A binder for this site on a Listeria DUF600 family protein has to satisfy a chemically mixed surface. Helices place nonpolar side chains beside positive charges and amides, a strand offers backbone hydrogen bonds, and loops add aromatic rings and glutamines.

Target sequence: MFDLKEFHEKQNNIIRELIQLAIDMFPEKNMADKIYVYGNMEESYFYNVLFEYQGRVFQKEDLFNQLGISKDIVSERVTNSLSEGNDNLIALKQEYLITNQQPPESIKLVYNSQTGQMSMYINYDKVTTMEYSKRADFLKWKQELNEEISKS

Starting nanobody sequence: QVQLVESGGGLVQPGGSLRLSCAASGFTFYIITNNYMGWFRQAPGQGLEAVAAINYDGGNIYYADSVKGRFTISRDNSKNTLYLQMNSLRAEDTAVYYCAALVLPFYFNDPPKDYWGQGTLVTVSS

A model of the two together, with the target as the first chain:
Amino acid sequence: MFDLKEFHEKQNNIIRELIQLAIDMFPEKNMADKIYVYGNMEESYFYNVLFEYQGRVFQKEDLFNQLGISKDIVSERVTNSLSEGNDNLIALKQEYLITNQQPPESIKLVYNSQTGQMSMYINYDKVTTMEYSKRADFLKWKQELNEEISKS
Amino acid sequence: QVQLVESGGGLVQPGGSLRLSCAASGFTFYIITNNYMGWFRQAPGQGLEAVAAINYDGGNIYYADSVKGRFTISRDNSKNTLYLQMNSLRAEDTAVYYCAALVLPFYFNDPPKDYWGQGTLVTVSS
């Protein structure tokens, strides 16, 4: 019934896809130095990404604007990647549930474009409330990342 | 050079207990990935069965239905050691028990890796 190796392989495939979907937002090549993936599965699904470029962490729209990439060029790519990102979060939660494991409430992925290194952080606790949204939590992470970078 | 070395197997009568240990070395990959370590077993003529598994931070623990309530998995990350306490042993628990580590890759383009010990024989017999 439970196949731990199969679960682990499916988990790895999903994590790689979540990162690849962020890369796919760029029309030609990944311009980010690091990619940060935020996935929240607290009852509903919220996939979003941040890009580190030249020592700053940007929301995707702000980085594309900084790079002079028009919204018209990236709009469909971004929409497709966000939709597929949510589909991958659904699949991930289902793999935990069908294997009788407690699913994470949220995950954070860090990908270094220069080295190819990746890492995953798991949170099993709910953080959202009526007054603290998934988007607010995502933007708090952006703030924390920028604070850590400016202290280095 | 990841190594997993099992110990603690042997012959025991039904209803007895054994404690398996798995000493892990050579890991340079840490808690920031969701790694699993676990115990698998293979009885003669049977396929490999996942017995128990625990992720690095202890947030998820798995037991096969056949061992729930009798077996306890634990890990001591300071000693890099995985344990399986086996109580109330039955004849059907007779198998070679393998320690395994299922490791998410450190690099995006690497495949996921699994590492296995040599196995330790547990025989439950009158």

Numbering is sequential along each chain and follows no antibody scheme. Structures and outcomes alike come from computer prediction, without confirmation by experiment. Each design is built on and compared with the best one so far, called the template.

Tyr62Ile, in the binder's CDR2, is expected to enhance affinity. The tyrosine rests against target Phe2, while isoleucine reaches both Phe2 and Gln101, suggesting that a compact, branched side chain fits better between these loop residues. The backbone of binder Val103 also gains a hydrogen bond to target His8. This design becomes the template.

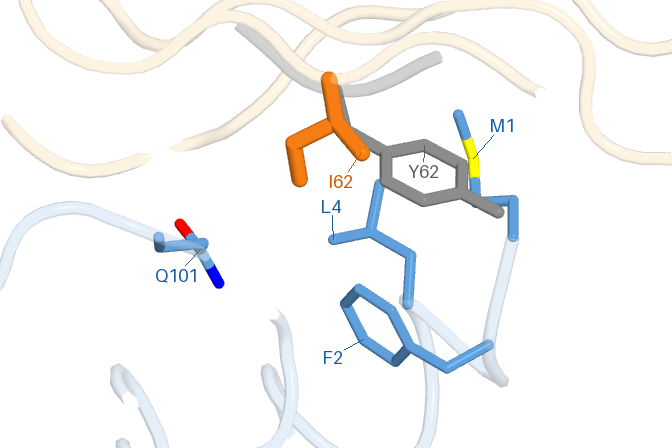
Tyr62Ile near target Phe2 and Gln101, with the old side chain gray, the new one orange and target residues blue. In every panel, a dashed line is a polar contact in that particular model; the text goes by what most predictions agree on, which may be fewer bonds.

With Asn55Leu/Pro105Tyr, predicted affinity decreases sharply. In the template, CDR2 Asn55 hydrogen-bonds to target Tyr124, and CDR3 Pro105 lies against target Asn12 and Met118. Leucine cannot make that side-chain bond, and tyrosine replaces a small, rigid ring with a bulky one. Either could matter, but the new complex cannot be modelled reliably, and both swaps are dropped.

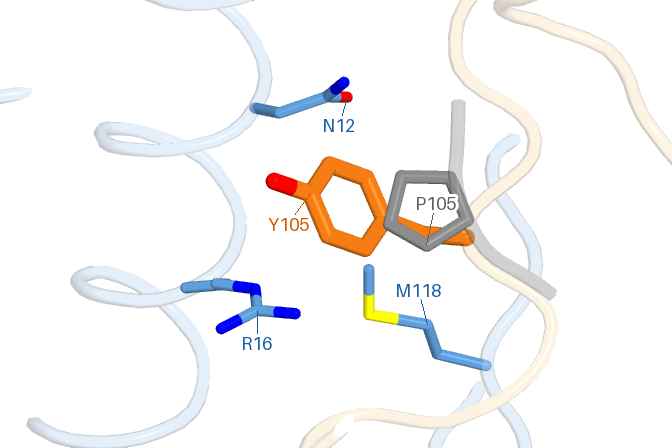
Pro105Tyr with target Asn12, Arg16 and Met118.

The Tyr36Asn/Phe106Val design is expected to be a weaker binder. In CDR1, Tyr36 contacts target Leu4, Phe7 and Gln101 and hydrogen-bonds to the last, whereas asparagine only grazes Phe7 and Gln101. In CDR3, Val106 keeps the backbone bond to target Met118 and touches Gln117, although binder Tyr107 loses contact with target Gly116. The missing ring at 36 is a plausible cause, which this pair alone cannot establish. The template stays.

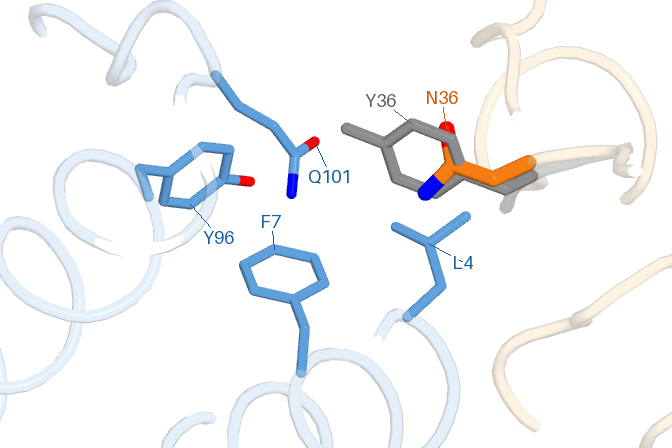
Tyr36Asn among target Leu4, Phe7, Tyr96 and Gln101.

Ala53Leu/Phe106Asn is expected to reduce affinity. Leucine extends the reach of CDR2 position 53 from target Leu4 to Phe2 as well, and Asn106 retains the backbone bond to target Met118. However, binder Val103 loses its bond to target His8, while binder Pro105 and Tyr107 lose contact with target Met118 and Gly116, respectively. CDR3 may sit less snugly because of either swap, and neither is kept.

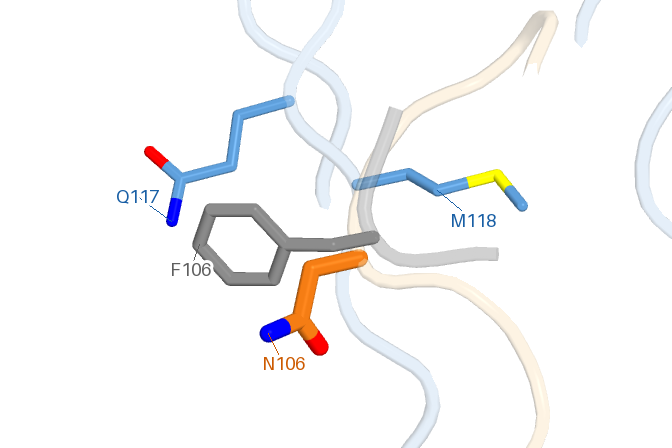
Phe106Asn beside target Gln117 and Met118.

Phe108Tyr leaves computed binding essentially unchanged. Either ring at this CDR3 position nestles among target Arg16, Ile19, Tyr111 and Met118, with the binder backbone bonded to Arg16 and Gly116. Tyrosine adds hydrogen bonds to target Gln20 and the Arg16 backbone, but these may only repay the cost of taking its hydroxyl out of water. The template keeps phenylalanine.

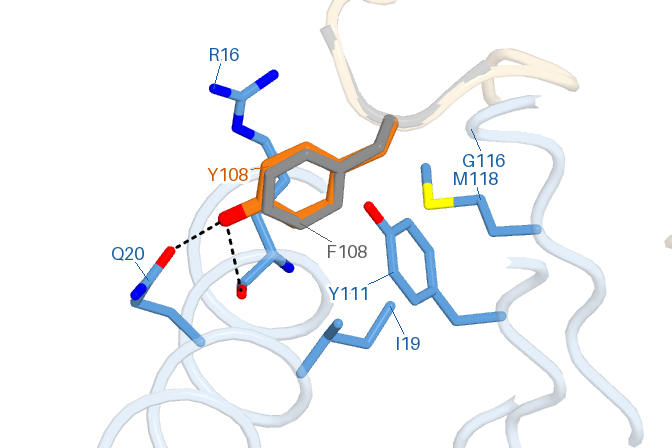
Phe108Tyr with target Arg16, Ile19, Gln20, Tyr111 and Met118.

For Tyr36Asn alone, computed binding goes down. The short amide gives up the tyrosine's contacts with target Leu4 and Gln101 and merely brushes Phe7. Binder framework residue Phe40 now meets target Leu4, evidently without making up the loss. The swap is discarded, and it could by itself account for the decline seen with Tyr36Asn/Phe106Val.

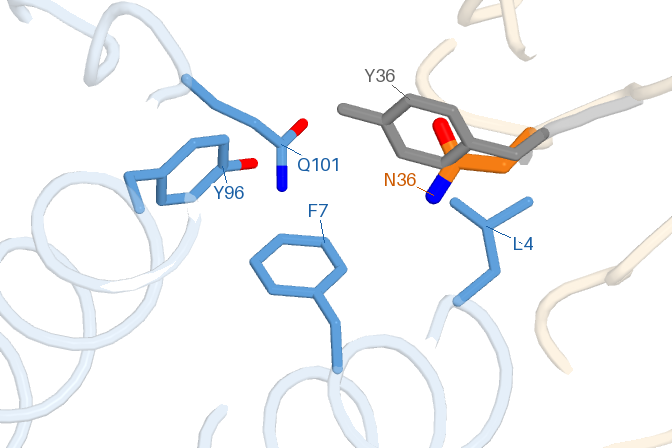
The single swap Tyr36Asn near target Leu4, Phe7 and Gln101.

Tyr36Ser is expected to reduce affinity greatly. Serine makes no lasting contact with the target, and binder Asn60 also loses its hydrogen bond to target Tyr124. The order of tyrosine, then asparagine, then serine suggests that this position needs enough bulk to cover target Leu4 and Phe7 and enough length to bond with Gln101. The template retains Tyr36.

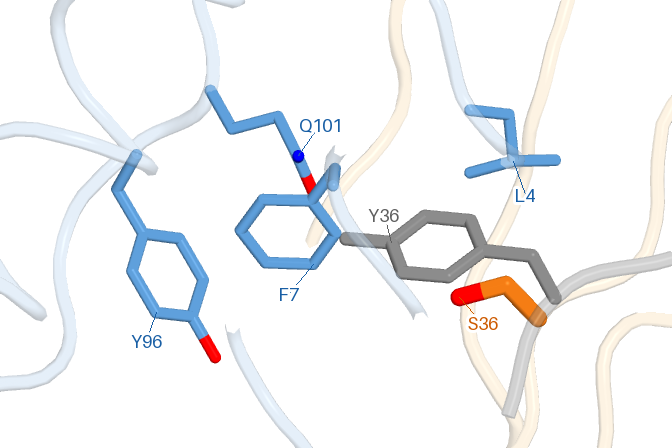
Tyr36Ser with target Leu4, Phe7, Tyr96 and Gln101.

With Phe106Glu/Phe108Tyr, predicted affinity increases. Binder Tyr108 again adds bonds to target Gln20 and the Arg16 backbone, and Glu106 preserves the backbone pairing with target Met118. Since Phe108Tyr alone is neutral, the gain appears to need glutamate, by itself or together with tyrosine. The unchanged contacts at 106 do not explain why, though a charged side chain may tolerate exposure to water better than a phenyl ring. Both swaps enter the template.

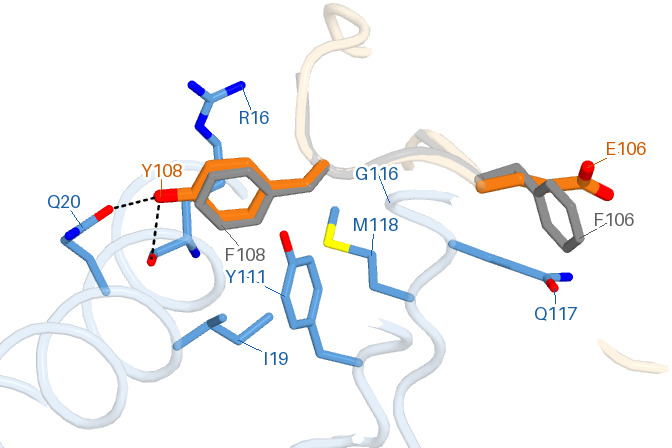
Phe106Glu/Phe108Tyr with target Arg16, Gln20, Gln117 and Met118.

Asn34Phe/Val103Thr is expected to give a weaker binder. In CDR1, Phe34 keeps the contact with target Ile122 and adds Gln11, while CDR3 Thr103 maintains the backbone bond to target His8. Binder Leu104 and Asp110 also gain contacts with target Ile15 and Arg16, respectively, but binder Tyr36 no longer presses against target Gln101. That disturbance may outweigh the additions. The swaps' effects cannot be separated, and neither is carried forward.

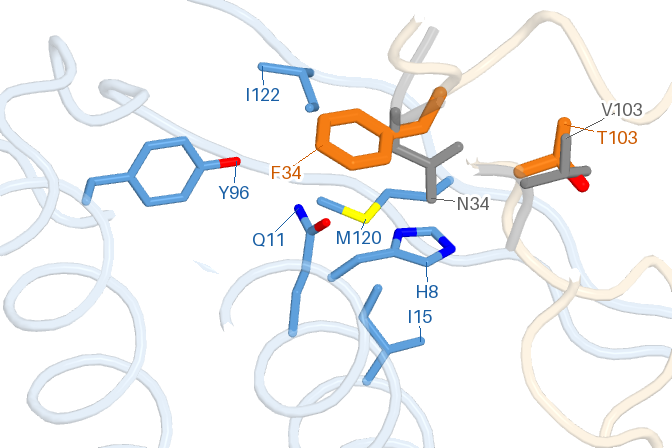
Asn34Phe/Val103Thr near target His8, Gln11, Ile15 and Ile122.

Asn34Ile makes no appreciable difference to predicted affinity. Isoleucine lets go of target Ile122 and finds no stable partner, while neighbouring binder Asn35 gains hydrogen bonds to target His8 and Gln11. Loss and gain may cancel, and the template is unchanged.

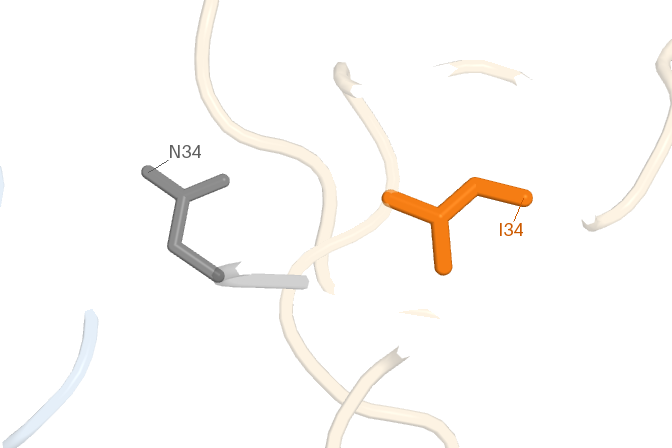
Asn34Ile, with the old binder overlaid on the new pose and no target residue near enough to draw.

After Gly59Leu, computed binding stays about level. This CDR2 glycine only skims target Gln102 and Tyr124, and leucine settles against Tyr124 alone. There seems to be room for a side chain, but this one brings no net benefit and is not kept.

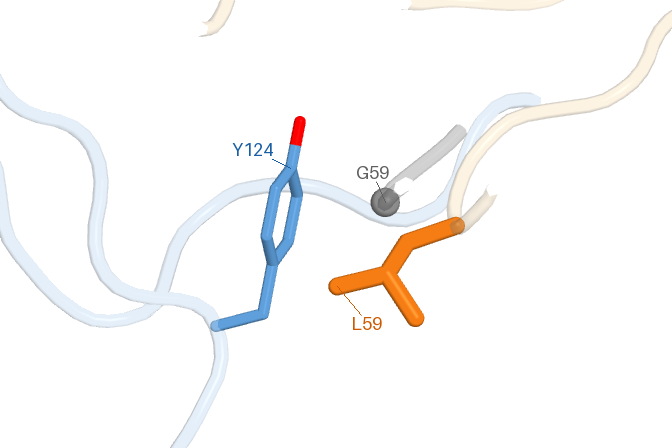
Gly59Leu beside target Tyr124.

The Gly59Val design is expected to be a stronger binder. Valine turns the glycine's glancing approaches into close contact with both target Gln102 and Tyr124. It branches nearer the backbone than leucine does, which may let it fill the space next to both residues. Val59 joins the template.

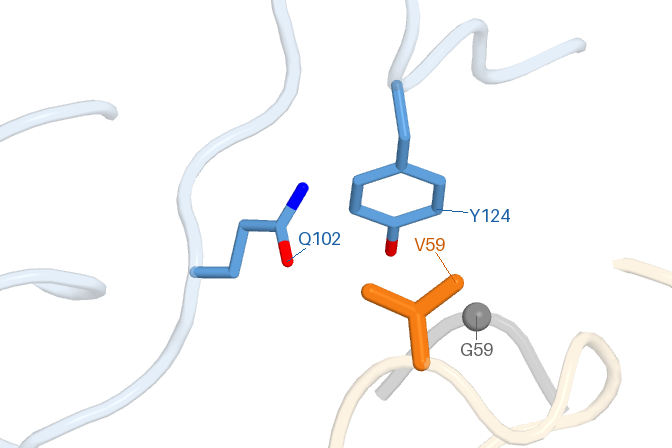
Gly59Val with target Gln102 and Tyr124.

With Asn60Glu, computed binding goes down steeply. Like asparagine, glutamate at this CDR2 position lies against target Gln101 and Gln102 and bonds to the Gln102 backbone. Binder Val59 loses its contact with target Gln102, while binder Asn34 gains contacts with target Gln11 and Ile122. These shifts hardly explain so large a drop, but a longer, charged side chain may be costly to enclose here. Asn60 stays.

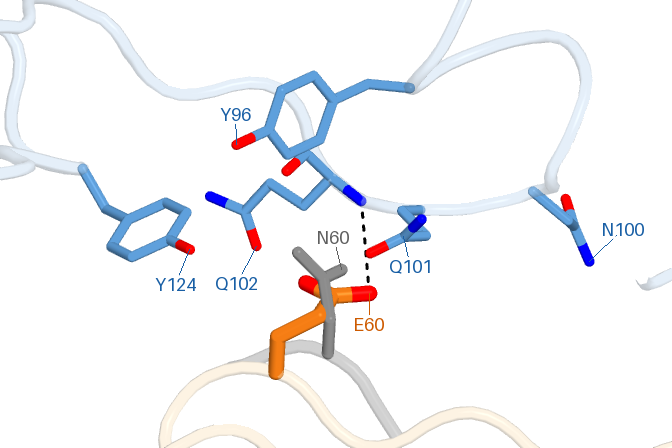
Asn60Glu among target Asn100, Gln101, Gln102 and Tyr124.

Asp57Tyr is expected to leave affinity much as it is. The CDR2 aspartate already touches target Tyr124, and tyrosine additionally leans on target Ile122 and bonds to its backbone. The extra contacts bring no evident advantage, so the template keeps aspartate.

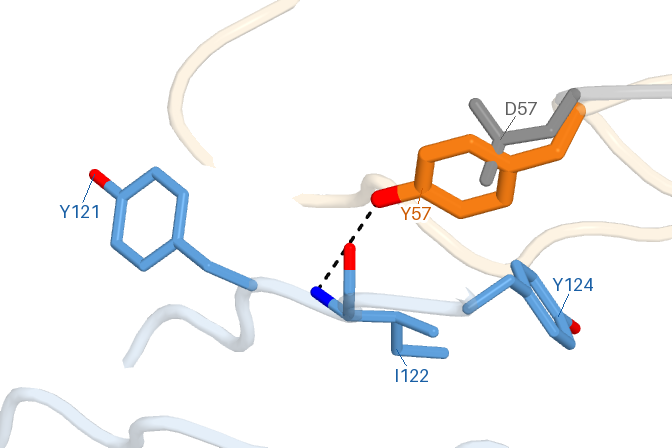
Asp57Tyr near target Tyr121, Ile122 and Tyr124.

For Tyr30Asn, predicted affinity holds roughly steady. This CDR1 tyrosine has no consistent target partner, and asparagine comes only faintly into contact with target Ser119, while binder Asn34 picks up target Ile122. Position 30 appears peripheral, and the swap is not retained.

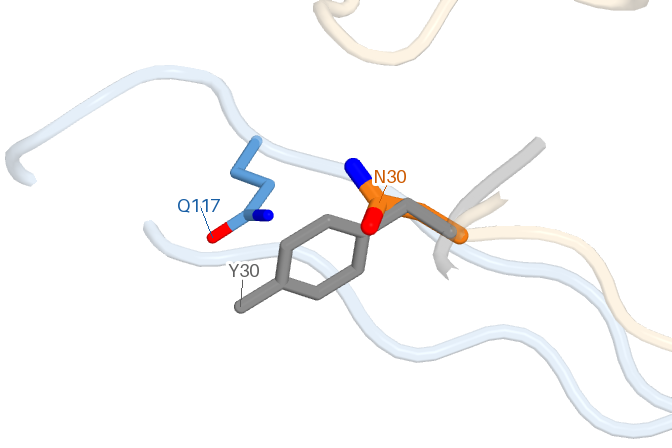
Tyr30Asn with target Gln117.

The best design of the series carries Gly59Val/Tyr62Ile/Phe106Glu/Phe108Tyr. It is expected to be a much stronger binder than the starting nanobody, and its interface is predicted with moderate confidence.

Its sequence: QVQLVESGGGLVQPGGSLRLSCAASGFTFYIITNNYMGWFRQAPGQGLEAVAAINYDGVNIIYADSVKGRFTISRDNSKNTLYLQMNSLRAEDTAVYYCAALVLPEYYNDPPKDYWGQGTLVTVSS

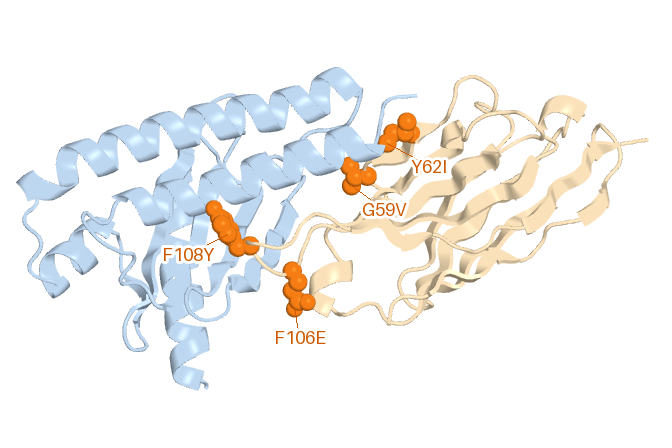
The whole final complex, with the target pale blue, the binder pale orange and side chains that differ from the start as orange spheres.

The predictions favor a binder that engages this target through all three CDRs. In CDR1, they favor tyrosine at 36, covering target Leu4 and Phe7 while bonding to Gln101. In CDR2, they favor compact, branched nonpolar residues, with Val59 against target Gln102 and Tyr124 and Ile62 against target Met1, Phe2 and Gln101, along with a neutral asparagine at 60. In CDR3, the backbones of 106 and 108 pair with target Met118 and Gly116. The preferred combination there is glutamate at 106, which bonds to target Gln117 in the final model, and tyrosine at 108, with its ring against target Arg16, Ile19 and Tyr111. Binder Leu102, Leu104 and Asp114, the last forming a salt bridge with target Lys5, line the target helix but are not varied here.

The predictions disfavor small polar residues at binder position 36 and glutamate at 60, as well as the pairs Asn55Leu/Pro105Tyr, Ala53Leu/Phe106Asn and Asn34Phe/Val103Thr. Added bulk or extra hydrogen bonds alone do not reliably raise predicted affinity.